The target is a bacterial fluoroacetyl-CoA thioesterase.

Target sequence: MELKAGMTAKAELLVDKTCTADVWGSGNLEVLSTPRLIALMEQAATEVLKGRLEEGMTSVGTSIKMSHTAATPIGLTVWAEAKLLSFSGRTFEFYIKAFDEAGSIGEAEHTRAAVKIERFMEKVLAKRK

Starting antibody Fv, numbered sequentially along its heavy (H:) and light (L:) chains: VH: QVQLQESGPGLVKPSETLSLTCTVSGFSVSGAEWHWVRQAPGKGLEWLGVIDNTGQFSYNTPFTSRLTISVDTSKNQFSLKLSSVTAADTAVYYCARQDFVIFDHWGQGTLVTVSS VL: EIVLTQSPDFQSVTPKEKVTITCRASQSVSKILHWYQQKPDQSPKLLIKHASTLESGIPSRFSGSGSGTDFTLTINSLEAEDAATYYCQQYSFGLVTFGQGTKLEIK

This is the structural model for those sequences.
Amino acid sequence: MELKAGMTAKAELLVDKTCTADVWGSGNLEVLSTPRLIALMEQAATEVLKGRLEEGMTSVGTSIKMSHTAATPIGLTVWAEAKLLSFSGRTFEFYIKAFDEAGSIGEAEHTRAAVKIERFMEKVLAKRK
Amino acid sequence: QVQLQESGPGLVKPSETLSLTCTVSGFSVSGAEWHWVRQAPGKGLEWLGVIDNTGQFSYNTPFTSRLTISVDTSKNQFSLKLSSVTAADTAVYYCARQDFVIFDHWGQGTLVTVSS
Amino acid sequence: EIVLTQSPDFQSVTPKEKVTITCRASQSVSKILHWYQQKPDQSPKLLIKHASTLESGIPSRFSGSGSGTDFTLTINSLEAEDAATYYCQQYSFGLVTFGQGTKLEIK
């Protein structure tokens, strides 16, 4: 299916101890950590692009601006829905909304870039010199 | 075919509370974020506030002390109350549905006049 | 608060002319800037979303451009029916602002 502006996708997470702020080091409480929510938001954006990039390509996140407005305890499900607002060349702009079972918990503006996997990784690994 | 319709008194006395209801058809009020926008005669659009599916709200700063937006899921409606009105609150009031970052559906608008 | 300033406030225009309306944001809104058309006694109608994406059913003579703080709405070859007031709108994390509006009239 060809990529079009307006496409959406979702990603879900059941919050457990591996996701909490105290484990992630971003806070002291046993609630969903902001970094883990950011990862879920990126995952939703990648689901929009899944199967719609050229062979041998993937996307990497280049920026995110987000708010995390409500806490979620262990045992609840959270989900993020990403919408592709626009794309040009190899750059994709998303808006993302996130929820738990009680309602809205955050939003984000997110940008991703398409890269050729092999070439990209070659440059990254060259830093080991 | 989502439709929004404003209803309420067209005339409100100064110092009283302006109260409007937006009835939503073709879509569940629980499924989106809902806004009130007004327009004084001959003036531009003024955003008043939003309510989401959980009852969380954000109000435009000048209205924070006077504005209440609420949702009635059993009637598929959301409502506006603006207290202590003056002639400056005379306007056409619109309800609108948010789709991510845009307003994709608007009511027809209803004129509310604040006058003795 | 993000303030949107439109230019001009008013313009008298001739049919078939190219018209450009600008919207400047007080801080970056990325591409989250939209344009609405409002004719007298009507609700606003979405024209352009996400700075440059034409809404379905809108004539191709309308186009939008910009990112960050500076945005334009262009009407190529104005038609009489395009006489209206135009508003830009931004959304940022639950808060909305509109520009003050640009009124276009036919000479």

All structures and binding changes described here are computed predictions, not measurements.

## Variant 1: Two tyrosines

What happens when H:Gln56Tyr + L:Ser30Tyr puts aromatic rings at the interface's edge?

Result: Predicted binding is much weaker. H:Gln56 in CDR-H2 only grazes target Ser104, as L:Ser30 in CDR-L1 does target Glu109. The rings may crowd these margins, but the variant cannot be placed reliably on the target. The starting antibody remains the working design.

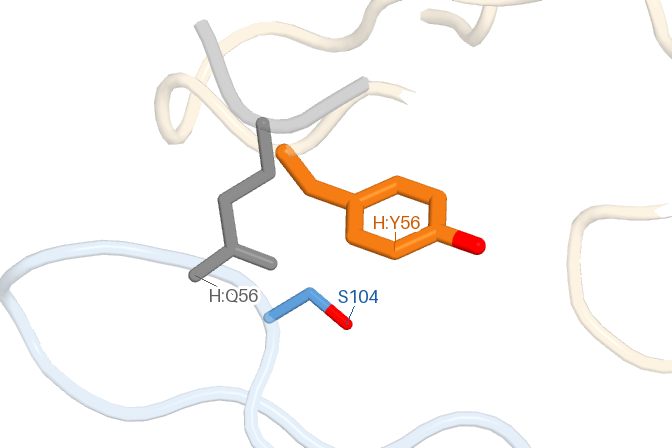
H:Gln56Tyr overlaid on the earlier pose near target Ser104, with the old side chain gray, the new orange and the target blue. The close-ups each come from a single predicted structure, whose polar contacts are dashed; some don't hold up in repeat predictions, and the text doesn't count them.

## Variant 2: Heavy-chain periphery

Do residues with little target contact matter, as in H:Asn53Lys + H:Phe57Ala + H:Gln98Leu?

Result: This is a poorer predicted binder. Neither H:Asn53 nor H:Phe57 in CDR-H2 has a steady target partner, and H:Gln98 in CDR-H3 just brushes target Lys97. The new arrangement is uncertain, so contacts do not explain the loss.

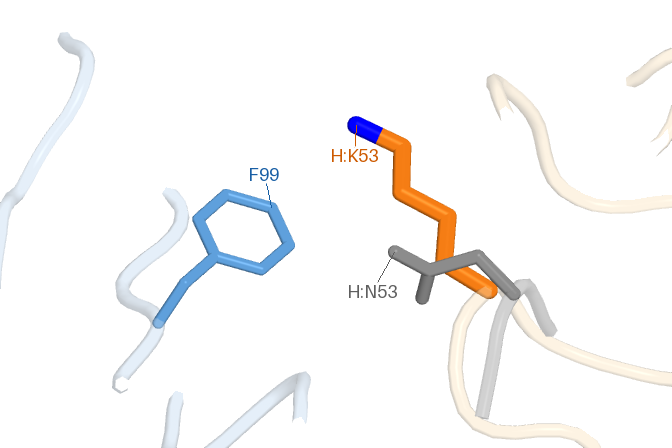
H:Asn53Lys overlaid on the earlier pose near target Phe99.

## Variant 3: The CDR-L3 rings

How does L:Tyr91Pro + L:Phe93Leu fare?

Result: Predicted affinity is far lower. L:Tyr91 originally lies against target Tyr95 and hydrogen-bonds to Glu107, while L:Phe93 covers target Lys65, Met66, Ser67, Glu107 and Ala108. No dependable pose emerges, but broad rings plausibly cover these strands better than smaller side chains, and proline has no hydroxyl to offer.

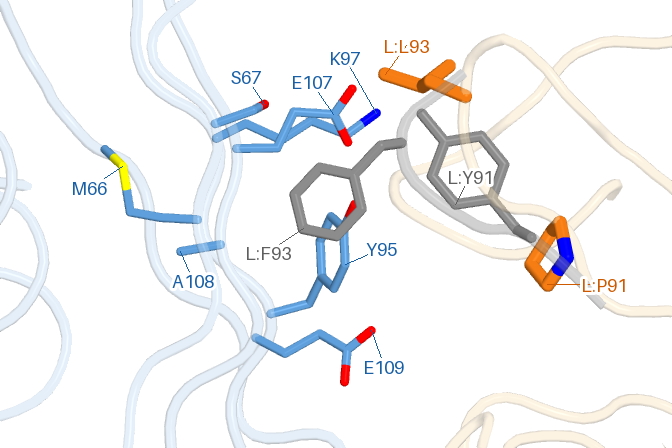
L:Tyr91Pro + L:Phe93Leu overlaid on the earlier pose near target Met66, Tyr95 and Glu107.

## Variant 4: Tryptophans and methionine

What does the added hydrophobic surface of H:Asp99Trp + H:Val101Trp + L:His50Met do?

Result: It is predicted to destabilize the complex greatly. In the working design, H:Asp99 forms a salt bridge with target Lys83, H:Val101 rests on target Tyr95, and L:His50 in CDR-L2 hydrogen-bonds to the backbone of target Leu85. The new geometry is unresolved; lost polar bonds and excess bulk could both contribute.

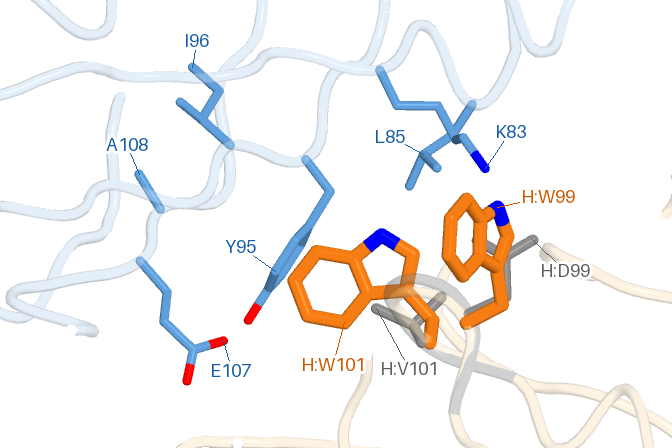
H:Asp99Trp + H:Val101Trp overlaid on the earlier pose near target Lys83, Leu85 and Tyr95.

## Variant 5: Moving a phenylalanine

Suppose CDR-H2 gains a ring and CDR-H3 gives one up: what follows from H:Asp52Phe + H:Phe100Ile?

Result: Modelled binding weakens sharply. H:Asp52 lightly touches target Ser104, whereas H:Phe100 nestles among target Glu81, Lys83, Tyr95 and Lys97. Branched isoleucine probably cannot reproduce a flat ring's fit along those long side chains, though no trustworthy pose confirms this.

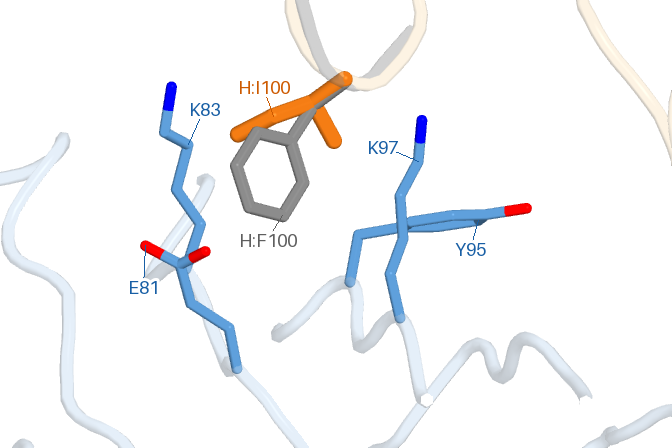
H:Phe100Ile overlaid on the earlier pose near target Glu81, Lys83, Tyr95 and Lys97.

## Variant 6: Similar side chains

How much difference does the conservative pair L:Ile32Val + L:Thr53Asn make?

Result: The variant is a far poorer predicted binder. L:Ile32 in CDR-L1 presses against target Tyr95 and Glu109, and L:Thr53 skims target Leu85. Valine's missing carbon may loosen the packing, but with the new placement uncertain, the size of the loss is unexplained.

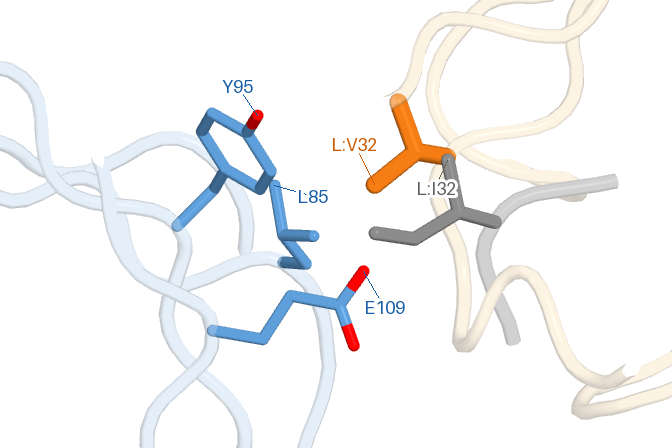
L:Ile32Val with target Leu85, Tyr95 and Glu109.

## Variant 7: An acid near lysines

With target lysines flanking H:Phe100, what should we expect of H:Phe100Asp + L:Gly94Ser?

Result: Predicted affinity drops steeply. The ring's packing is forfeited, and the small carboxylate presumably cannot compensate. L:Gly94, in marginal contact with target Glu107, also acquires a side chain that might alter CDR-L3. Neither new residue can be located with confidence.

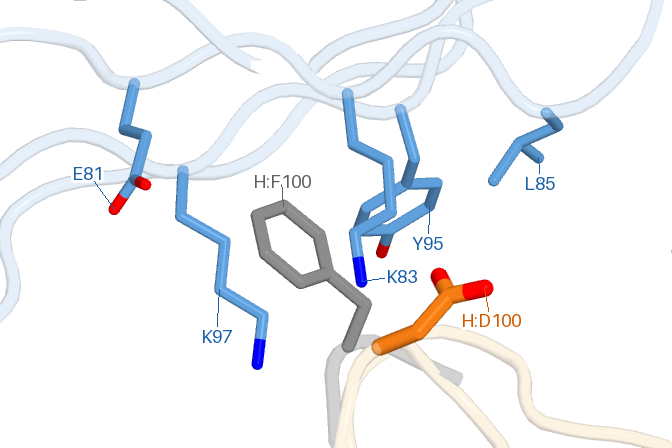
H:Phe100Asp overlaid on the earlier pose near target Glu81, Lys83 and Lys97.

## Variant 8: A hydroxyl and a methylene

What if two CDR-H3 residues grow slightly, through H:Phe100Tyr + H:Val101Leu?

Result: Binding is predicted to be much weaker. Both original residues lean on target Tyr95, and the variant has no reliable binding geometry. A snug fit may leave little room for tyrosine's hydroxyl or leucine's extra length.

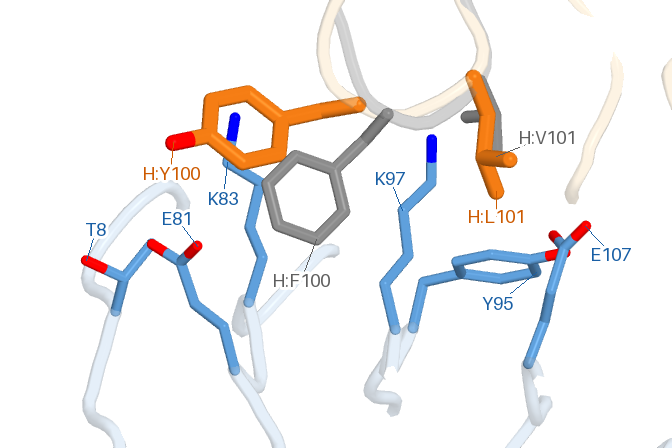
H:Phe100Tyr + H:Val101Leu overlaid on the earlier pose near target Thr8, Glu81 and Tyr95.

## Variant 9: Opposite charges

Where does H:Asn53Lys + H:Thr54Ala + H:Ile102Glu take the design?

Result: Predicted binding is much stronger, and this becomes the working design. Two positions that lacked steady partners now form salt bridges: H:Lys53 with target Glu81, and H:Glu102 with target Lys83. H:Ala54 keeps threonine's contact with target Gly103, while H:Phe100 trades target Tyr95 for Thr8 and Ala82.

Matching the charges on this strand probably helps, although no substitution is isolated. H:Asn53Lys also appears in variant 2, so its company matters.

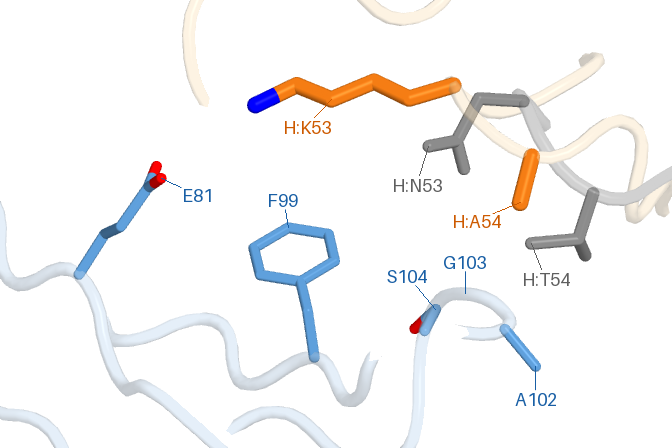
H:Asn53Lys + H:Thr54Ala with target Glu81, Phe99 and Gly103.

## Variant 10: Neighbours in CDR-H2

What does H:Gln56Lys + H:Phe57Ala do on this new background?

Result: Predicted affinity is lower. H:Gln56 brushes target Ala102, Gly103 and Ser104, but the lysine finds no lasting partner. The hydrogen bond from L:His50 to target Leu85 also disappears. Neither H:Phe57 nor its replacement steadily touches the target, so any effect there is probably indirect, perhaps through loop shape.

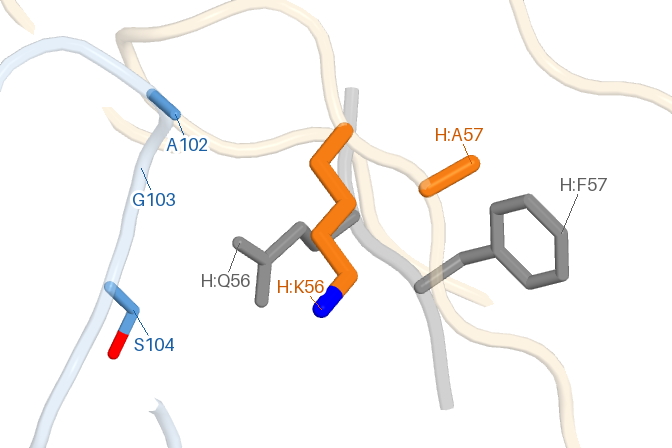
H:Gln56Lys + H:Phe57Ala with target Ala102, Gly103 and Ser104.

## Variant 11: Around a target leucine

How does the patch around target Leu85 respond to L:Ile32Gln + L:His50Tyr?

Result: The pair is predicted to destabilize the complex severely. L:Ile32 sits against target Leu85 and Tyr95, and L:His50 both touches that leucine and bonds to its backbone. Glutamine may be too polar here and tyrosine too long, though their actual placement is unclear.

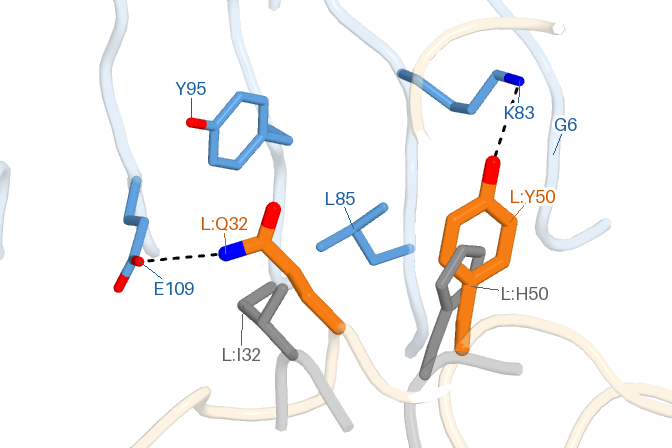
L:Ile32Gln + L:His50Tyr with target Leu85, Tyr95 and Glu109.

## Variant 12: Two glutamines

What comes of pairing two substitutions already seen, H:Gln56Lys + H:Gln98Leu?

Result: This is a far better predicted binder, and both are carried forward. H:Lys56 only grazes target Ser104, and H:Leu98, like the glutamine before it, hardly reaches target Lys97. H:Glu33 in CDR-H1, already salt-bridged to that lysine, now packs against it too.

These small shifts do not fully explain the gain. Both substitutions previously accompanied H:Phe57Ala, which casts suspicion on that alanine in variants 2 and 10.

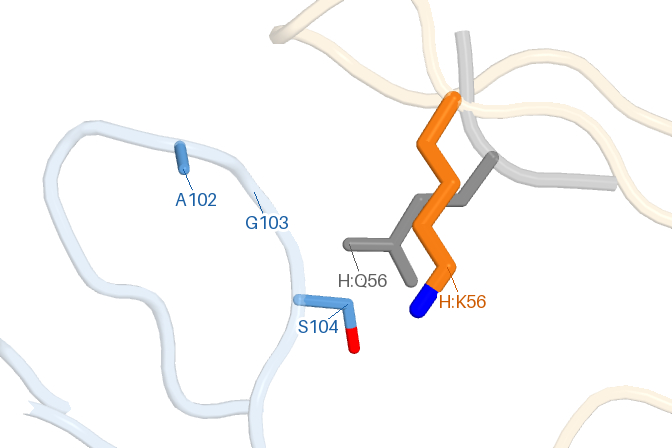
H:Gln56Lys with target Ala102, Gly103 and Ser104.

## Variant 13: Three hydroxyls

What is the effect of exchanging hydrophobic residues for polar ones in H:Phe57Thr + H:Val101Thr + L:Leu95Ser?

Result: Computed affinity is much lower. H:Thr101 loses valine's contact with target Tyr95, while the other two positions have no steady target contact before or after. Elsewhere, H:Asp52 loses a hydrogen bond to the backbone of target Ser104, and packing recedes at H:Glu33 and H:Phe100. New contacts from L:Ser30 and L:Phe93 apparently cannot offset the looser heavy chain.

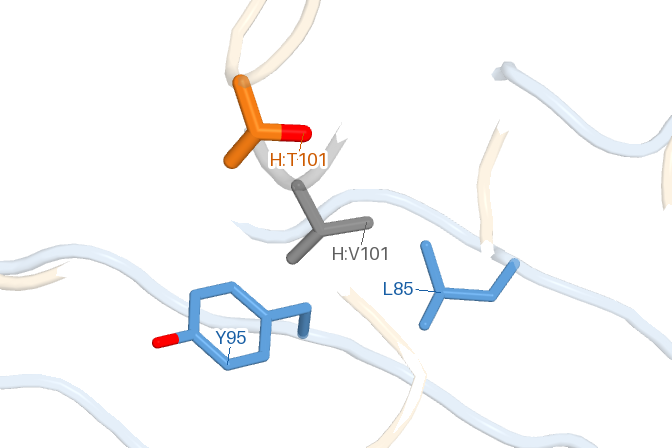
H:Val101Thr with target Leu85 and Tyr95.

## Variant 14: Serine and threonine

How does the same threonine behave in H:Lys56Ser + H:Val101Thr?

Result: Predicted binding is weaker, so the working design stands. H:Ser56 lightly touches target Ala102, Gly103 and Ser104, and this time H:Thr101 stays against target Tyr95. H:Asp52 and H:Lys53 even gain packing, so contacts alone do not explain the decline. Threonine's hydroxyl may suit the aromatic surface less than valine's methyl, or the lysine's charge may matter.

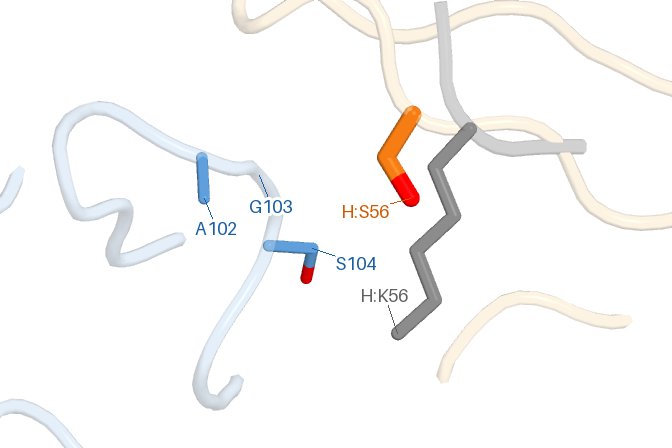
H:Lys56Ser with target Ala102, Gly103 and Ser104.

## What the target wants

Variant 12 is the best overall, with far stronger predicted binding than the start. It carries H:Asn53Lys + H:Thr54Ala + H:Gln56Lys + H:Gln98Leu + H:Ile102Glu.

Final sequence: VH: QVQLQESGPGLVKPSETLSLTCTVSGFSVSGAEWHWVRQAPGKGLEWLGVIDKAGKFSYNTPFTSRLTISVDTSKNQFSLKLSSVTAADTAVYYCARLDFVEFDHWGQGTLVTVSS VL: EIVLTQSPDFQSVTPKEKVTITCRASQSVSKILHWYQQKPDQSPKLLIKHASTLESGIPSRFSGSGSGTDFTLTINSLEAEDAATYYCQQYSFGLVTFGQGTKLEIK

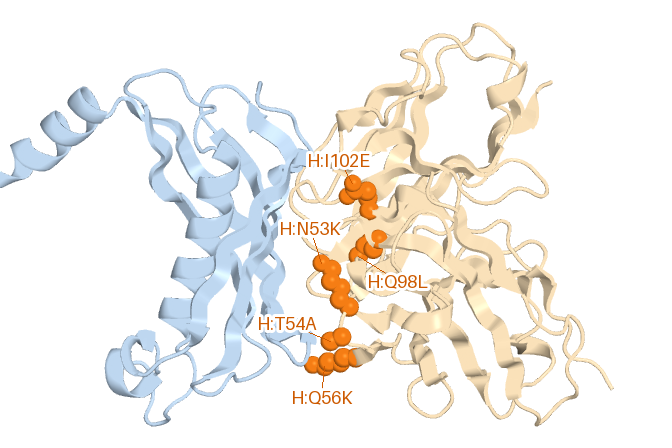
The final complex, with the target pale blue, the binder pale orange and side chains that differ from the start as orange spheres.

The predictions favor complementary charges across the target's strands: H:Glu33 for target Lys97, H:Lys53 for target Glu81, and H:Asp99 and H:Glu102 for target Lys83. They favor aromatic rings at H:Phe100, L:Tyr91 and L:Phe93, with closely fitted aliphatic residues, H:Val101 and L:Ile32, against target Tyr95. Hydrogen bonds complete the modelled interface, from L:His50, H:Asp52 and L:Ser30 to target Leu85, Ser104 and Glu109, respectively.

They also favor pairing H:Lys56 with H:Leu98 and keeping H:Phe57, despite scant direct contact. They disfavor removing the central rings, resizing the aliphatic contacts or making them polar, and adding tyrosines at the rim. Because every variant combines substitutions, these preferences are firmer for the combinations than for any single residue.